# Fitting a nanobody to an endonuclease

The surface this nanobody covers is largely helical and rich in nonpolar side chains such as methionine, valine and leucine. It belongs to a group I intron-associated PD-(D/E)XK endonuclease from Bacillaceae. Every structure and outcome here is predicted rather than measured.

Target sequence: MNEAKKNSHMVGTVSELSVMLEYAKRGYTINLPTTPARYDFIAEKDGRSVKVQVKHGSTFNGERELLGFSKTPYNKRDVDVIAMFDSNDGTIYYIPTDHVEGMTSIRLRIEPYLYSVKSEKALIAEHYKKFIG

Starting nanobody: QVQLVESGGGLVRPGGSLRLSCAASGSISEDDAFGWYRQAPGKQRELVARILGEILILYADSVKGRFTISRDNAKNAVYLQMNSLKPEDTAVYYCNALNMKNPGDEYWGQGTQVTVSS

Predicted complex (target, then binder):
């Protein structure tokens, strides 16, 4: 595995484990798929389950945004929540899949817009900090 | 740098038990993730068990209820207790360590053979 692929794999693994740990801290049981699936894990508590897909948020737009890509469009039938992990400070953003249905990328604006300039394609990261169980 | 050395493998009859040990040397943090993987001939390496912190413990479905992962931070050791062994558990078992704070720090042991046969 060349250096770039190794770093990408490790970043993905750290992101997945970090999000799983947060669900576990809140009392969820973590179930991994045994065959390929669109979600990375299922979190279960009190007879209810959440299909979670984890994304490592890559720094974007002068470090003002996080960006995550998917080769397959997001689909709420397959995934309930996209959890975007910011490895810079360990923040996890919880995005309901229906907010990004059909998209292949997610842009989160981390820094607040000053006055009059907003990206029409970026979601406001502060709106997605609340845990979704 | 971290070095991992597995031990405790061997030949055992179906229904038997083995305890694998992984001795870690070097700088080990309580925040590091440890795991056991296995690879049978002609198959891809698969995760068997992982432990992160004291709360997140993951098992492959095929070993749930039979295998138990644990760690002893004072001894820098990770263990895999394998009970009710089946021929399908025959594989080389690898210890793995992952540094959760800085990407690129993943370590593997050399592996220990487990053979479950009559």
């Amino acid at each position: 595995m060349n250096e770039a692929k190794k770093n990408s794999h490790m970043v993905g693994t750290v992101s997945e484990l970090s999000v799983m740990l947060e669900y576990a801290k809140r009392g969820y049981t973590i179930n991994l798929p045994t065959t390929p699936a669109r979600y990375d894990f299922i979190a279960e508590k009190d007879g209810r389950s959440v299909k979670v897909q984890v994304k490592h948020g890559s720094t974007f737009n002068g470090e003002r945004e996080l960006l995550g890509f998917s080769k397959t469009p997001y689909n709420k039938r397959d995934v309930d929540v996209i959890a975007m992990f910011d490895s810079n400070d360990g923040t996890i953003y919880y995005i309901p899949t229906d907010h990004v249905e059909g998209m292949t990328s997610i842009r989160l604006r981390i820094e607040p817009y000053l006055y009059s300039v907003k990206s029409e394609k970026a979601l406001i990261a502060e709106h997605y900090k609340k845990f979704i169980g | 740098q971290v070095q991992l050395v597995e031990s405790g493998g061997g030949l055992v009859r179906p229904g038997g038990s083995l305890r694998l040990s992984c001795a870690a040397s070097g700088s080990i943090s309580e925040d590091d993730a440890f795991g056991w993987y296995r690879q049978a001939p002609g198959k891809q390496r698969e995760l068997v068990a992982r432990i992160l912190g004291e709360i997140l413990i993951l098992y492959a479905d095929s070993v749930k209820g039979r295998f138990t992962i644990s760690r002893d931070n004072a001894k820098n050791a990770v263990y895999l207790q394998m009970n009710s062994l089946k021929p399908e558990d025959t594989a080389v078992y690898y210890c793995n360590a992952l540094n959760m704070k800085n990407p690129g720090d993943e370590y593997w042991g050399q592996g220990t053979q487990v053979t479950v046969s009559s």

Residues are numbered sequentially along each chain, not by an antibody scheme. Every mutation is in the binder, and each mutant is built from and compared with the current lead, the best design so far.

## 1. Positions 52 and 56

Is binding lower or higher with serine in place of Leu52 and isoleucine in place of Leu56?

Far lower, by prediction. In the lead's CDR2 loop, Leu52 rests on target Leu17 and Leu21, and Leu56 on target Met20 and Leu21. The mutant cannot be placed reliably. Serine removes nonpolar surface and isoleucine changes its shape, so either could be responsible.

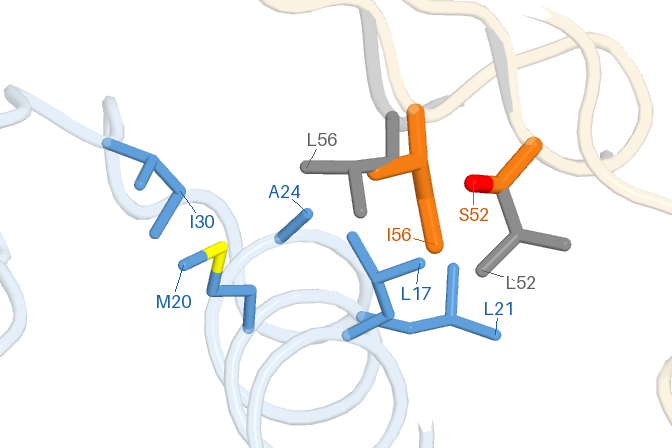
Serine in place of Leu52 and isoleucine in place of Leu56, overlaid on the earlier pose, with old side chains gray, new ones orange, and target Leu17, Met20 and Leu21 blue. In every panel, a dashed line is a polar contact in that particular model; some don't hold up in repeat predictions, and the text doesn't count them.

## 2. Position 56

Does proline in place of Leu56 make a better binder?

No, a far worse one is predicted, with no dependable docking. Proline probably cannot cover target Met20 and Leu21 as leucine does, and its ring may distort the loop.

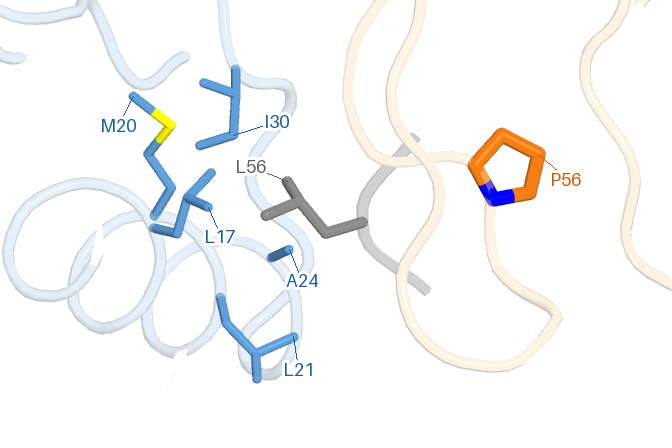
Proline in place of Leu56, overlaid on the earlier pose beside target Met20 and Leu21.

## 3. Position 98

Does isoleucine in place of Leu98 give the target a stronger partner?

Yes, a stronger one is predicted, and it becomes the current lead. In CDR3, leucine touches target Met10, Thr13 and Val14, while isoleucine keeps only Met10. However, the binder shifts: its Glu106 forms a backbone-to-backbone hydrogen bond with target Lys5, and its Tyr107 meets target Ala4. The benefit may come from this repositioning.

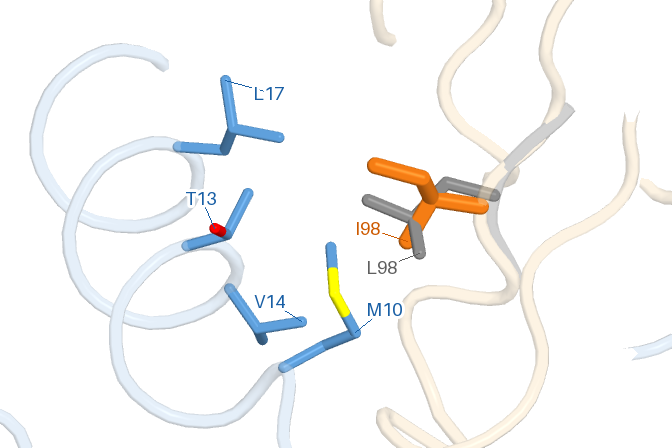
Isoleucine in place of Leu98, near target Met10, Thr13 and Val14.

## 4. Positions 56 and 103

Does the mutant with isoleucine in place of Leu56 and asparagine in place of Pro103 bind more tightly?

No, far less tightly in the prediction, and its placement is uncertain. The lead's Leu56 nestles among target Met20, Leu21, Ala24 and Ile30, while its Pro103 lies against target Val11 and Val14. Altered branching could spoil the first fit, and a flexible polar residue the second.

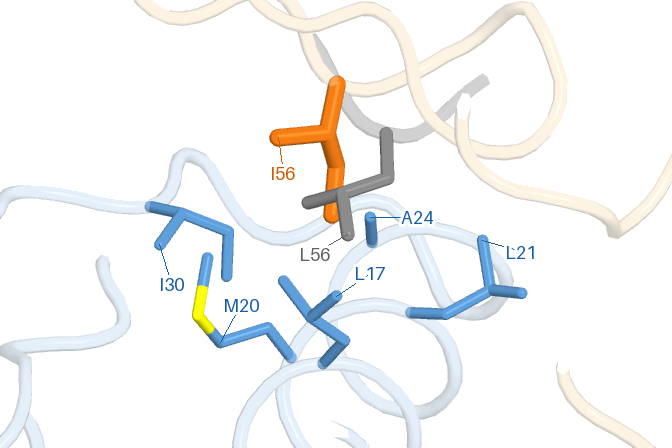
Isoleucine in place of Leu56, with target Met20, Leu21, Ala24 and Ile30.

## 5. Position 55

What does tryptophan in place of Ile55 do to complex formation?

It is predicted to leave it about the same, so the lead stays. The larger ring keeps target Ala24 and Lys25 and adds Leu21. Meanwhile, binder Glu106 and Tyr107 lose their contacts with target Lys5 and Ala4, perhaps cancelling the gain.

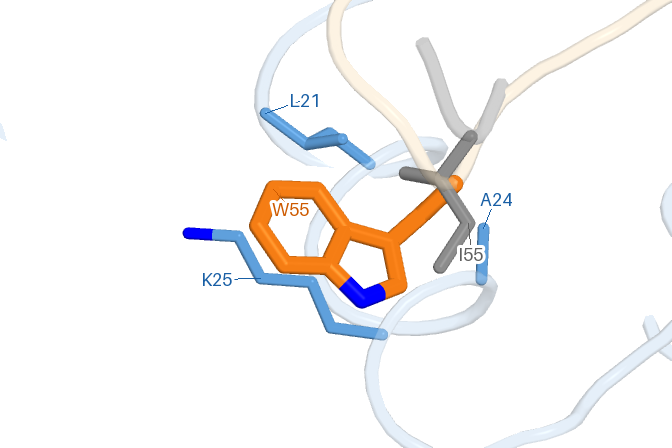
Tryptophan in place of Ile55, beside target Leu21, Ala24 and Lys25.

## 6. Positions 55, 102 and 105

Is binding lower or higher with tryptophan in place of Ile55, leucine in place of Asn102 and tyrosine in place of Asp105?

Predicted binding is higher, and all three mutations carry forward. Asn102 has no steady partner, whereas leucine reaches target Phe85, Ser87 and Asp89. Trp55 again adds target Leu21, and position 105 trades glancing contact with target Lys5 and Lys6 for a light touch on Met10. Since tryptophan alone changes little, leucine's new patch is a plausible explanation, though no mutant isolates it.

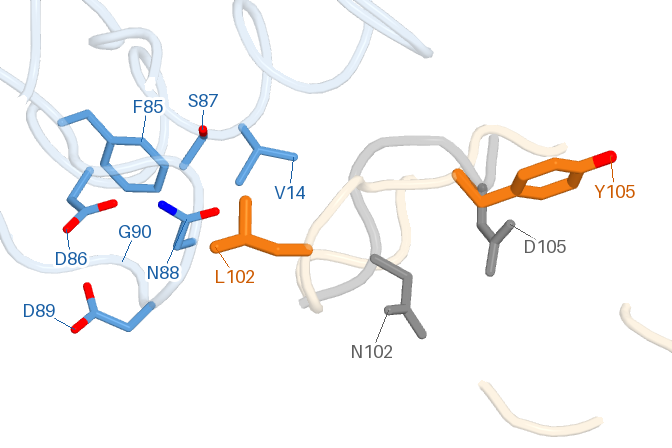
Leucine in place of Asn102 and tyrosine in place of Asp105, with the old binder overlaid on the new pose near target Phe85, Ser87 and Asp89.

## 7. Position 100

Does lysine in place of Met100 improve the binder?

No, it is predicted to be far worse, with no trustworthy placement. Methionine lies on target Val14 and Leu17. Lysine is similarly long, but burying its charge against these nonpolar residues is probably costly.

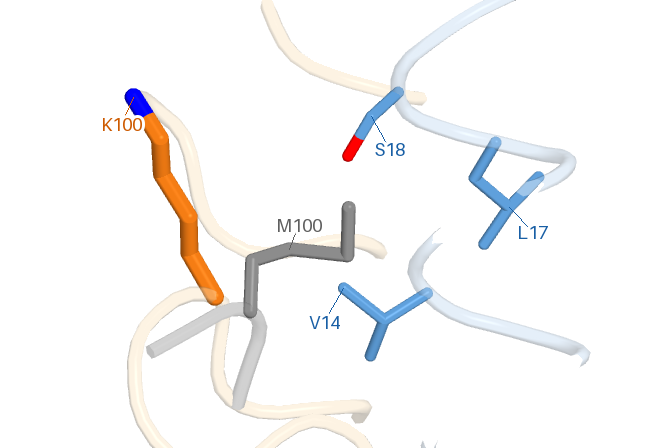
Lysine in place of Met100, overlaid on the earlier pose by target Val14, Leu17 and Ser18.

## 8. Positions 50, 98 and 100

Do tryptophan in place of Arg50, phenylalanine in place of Ile98 and tryptophan in place of Met100 make a stronger partner?

No, a far weaker one is expected. The lead's Arg50 meets target Leu17, its Ile98 meets Met10, and its Met100 meets Val14 and Leu17. Three bulky rings may overcrowd this helix, but without a reliable complex the cause stays open.

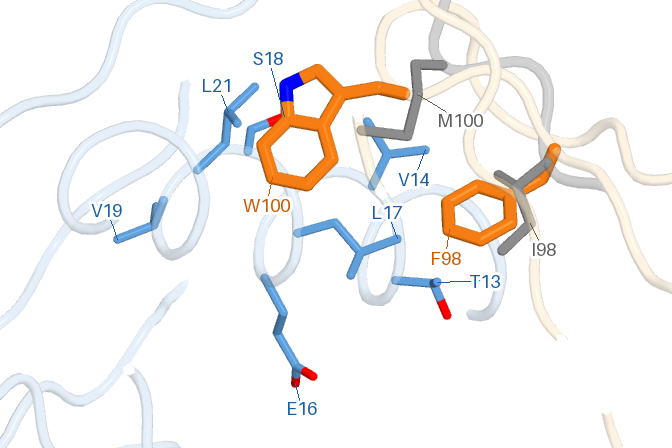
Phenylalanine in place of Ile98 and tryptophan in place of Met100, overlaid on the earlier pose near target Thr13, Val14 and Leu17.

## 9. Positions 55, 100 and 105

With alanine in place of Trp55, threonine in place of Met100 and valine in place of Tyr105, does the nanobody bind more tightly?

No, far less tightly as modelled, and no convincing arrangement emerges. All three side chains shrink. Alanine likely gives up coverage of target Leu21, Ala24 and Lys25, and threonine may fall short of Val14 and Leu17. Tyr105 only grazes target Met10, so it has less contact to lose.

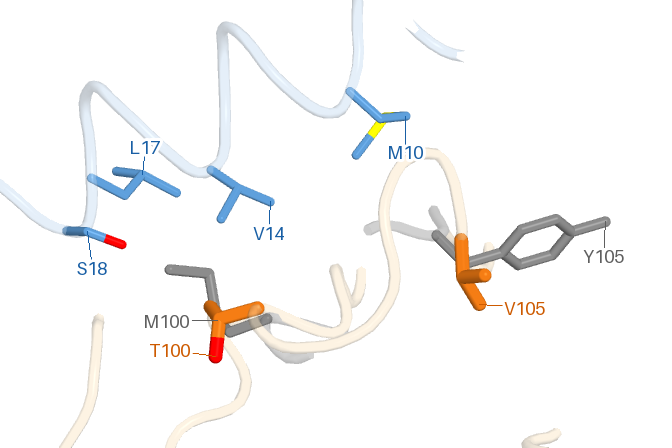
Threonine in place of Met100 and valine in place of Tyr105, overlaid on the earlier pose with target Met10, Val14 and Leu17.

## 10. Positions 55, 58 and 106

How do lysine in place of Trp55, proline in place of Leu58 and glutamine in place of Glu106 affect complex formation?

It is predicted to be strongly disfavoured. Lysine merely brushes target Ala24, where tryptophan spans Leu21, Ala24 and Lys25. Proline loses leucine's contact with target Ile30 and scarcely reaches Leu32. Glutamine keeps target Met10, so thinner CDR2 packing seems the likelier cause.

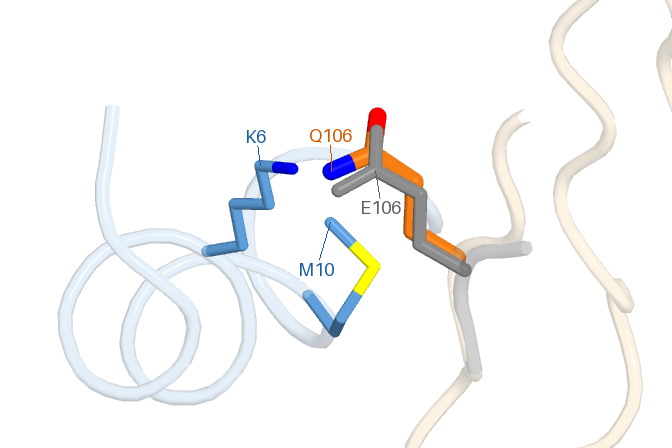
Glutamine in place of Glu106, near target Lys6 and Met10.

## 11. Positions 98, 102 and 105

Is binding lower or higher with leucine in place of Ile98, asparagine in place of Leu102 and glutamate in place of Tyr105?

Computed binding is much lower. Position 98 still meets target Met10, but glutamate finds no steady partner, and asparagine loses target Phe85 and Asp89 while only skimming Ser87. Binder Leu52 also leaves target Leu17, although binder Asp61 gains target Thr34. This fits a useful role for Leu102 without proving it.

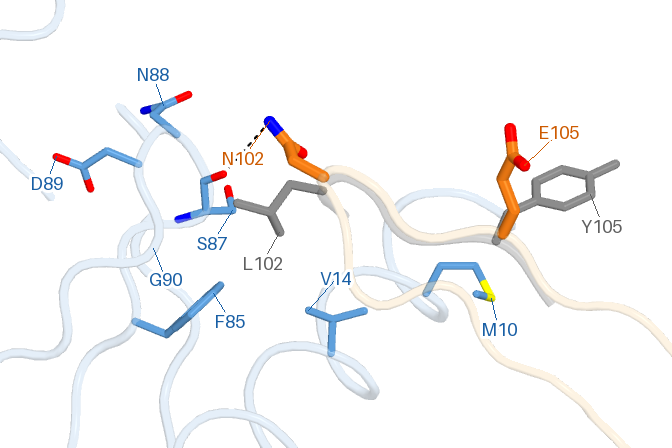
Asparagine in place of Leu102 and glutamate in place of Tyr105, with target Met10, Phe85, Ser87 and Asp89.

## 12. Positions 104 and 105

Do glutamine in place of Gly104 and methionine in place of Tyr105 make a better binder?

No, a worse one is predicted. Glutamine presses on target Met10 and Val14, which glycine hardly reaches. Methionine finds target Ala4, and binder Leu58 gains target Leu32. Yet binder Leu56 loses target Ala24, and binder Leu102 loses target Phe85 and Asp89. The new contacts apparently do not repay those losses.

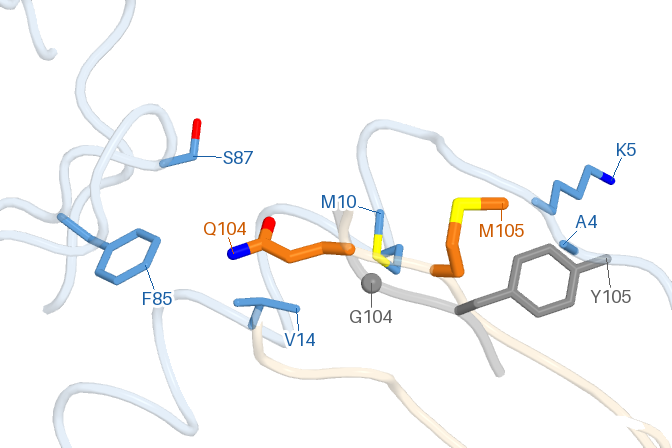
Glutamine in place of Gly104 and methionine in place of Tyr105, with target Ala4, Met10, Val14 and Phe85.

## 13. Position 50

Does tryptophan in place of Arg50, on its own, give the target a stronger partner?

No, a far weaker one by prediction, with no reliable pose. Arginine can lay its flexible stem against target Leu17 while keeping its charge solvated. A rigid ring may fit that space less easily.

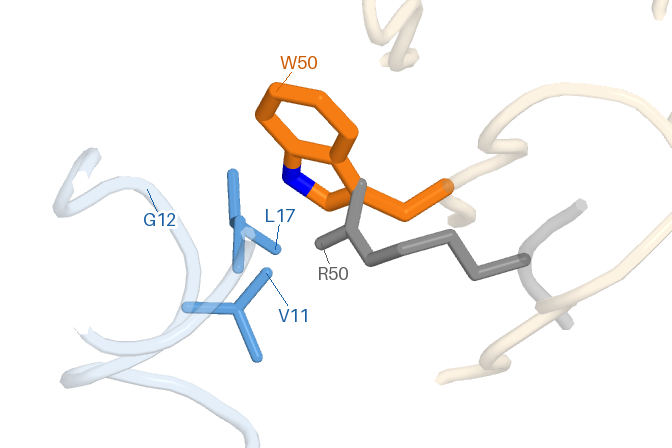
Tryptophan in place of Arg50, with target Val11, Gly12 and Leu17.

## 14. Positions 34 and 99

Does the mutant with methionine in place of Phe34 and lysine in place of Asn99 bind more tightly?

Yes, it is predicted to, and it becomes the current lead. Position 34, in CDR1, has no steady target contact before or after, and position 99 only grazes target Val14 either way. The contacts do not explain this gain.

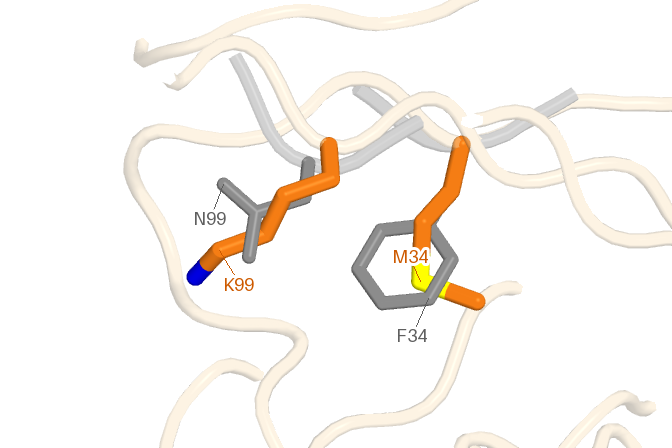
Methionine in place of Phe34 and lysine in place of Asn99, with no target residue close enough to draw.

## 15. Position 50

What does tryptophan in place of Arg50 do to complex formation in this new lead?

It is predicted to disfavour it, so arginine stays. Tryptophan does keep target Leu17 here, while binder Ile98 gains target Thr13 and binder Leu102 loses target Val14. Accommodating the ring may disturb how CDR3 sits.

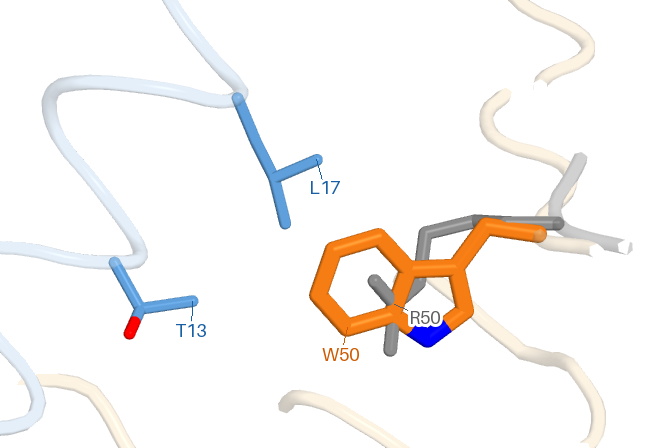
Tryptophan in place of Arg50, beside target Thr13 and Leu17.

## Which design comes out best?

Mutant 14, which is predicted to bind far better than the starting nanobody. It carries Met34, Trp55, Ile98, Lys99, Leu102 and Tyr105, and its interface is modelled with confidence.

Final sequence: QVQLVESGGGLVRPGGSLRLSCAASGSISEDDAMGWYRQAPGKQRELVARILGEWLILYADSVKGRFTISRDNAKNAVYLQMNSLKPEDTAVYYCNAIKMKLPGYEYWGQGTQVTVSS

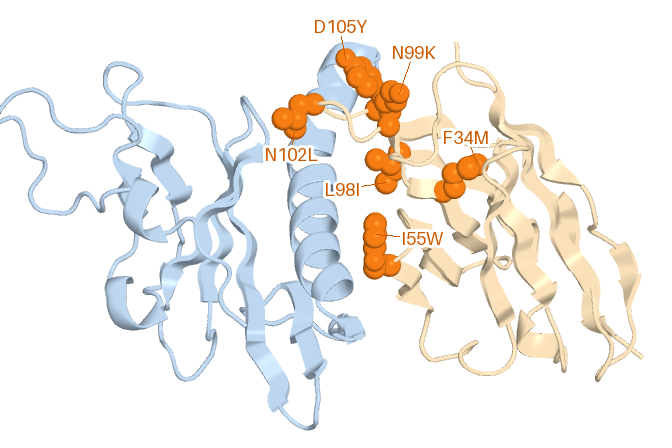
The final complex, with the target pale blue, the binder pale orange and side chains that differ from the start as orange spheres.

## What does this target want from a binder?

The predictions favour well-fitted nonpolar packing from two loops. In CDR2, leucines at 52, 56 and 58 together cover target Leu17, Met20, Leu21, Ala24 and Ile30. Position 55 suits a sizeable hydrophobic residue, isoleucine or tryptophan, against target Ala24 and Lys25. Position 50 prefers arginine to tryptophan beside target Leu17.

In CDR3, they favour isoleucine at 98 against target Met10, methionine at 100 across target Val14 and Leu17, and probably leucine at 102 reaching target Val14, Phe85, Ser87 and Asp89. Binder Pro103 adds a backbone hydrogen bond with target Val11, and binder Glu106 rests on target Met10.

They argue against proline at 56, lysine at 100 and tryptophan at 50. More tentatively, since those mutations come in groups, they discourage isoleucine at 56, proline at 58, and small or polar replacements at 52, 55, 100, 102 and 103. Added contacts alone are a poor guide, because a gain in one place can come with losses in another.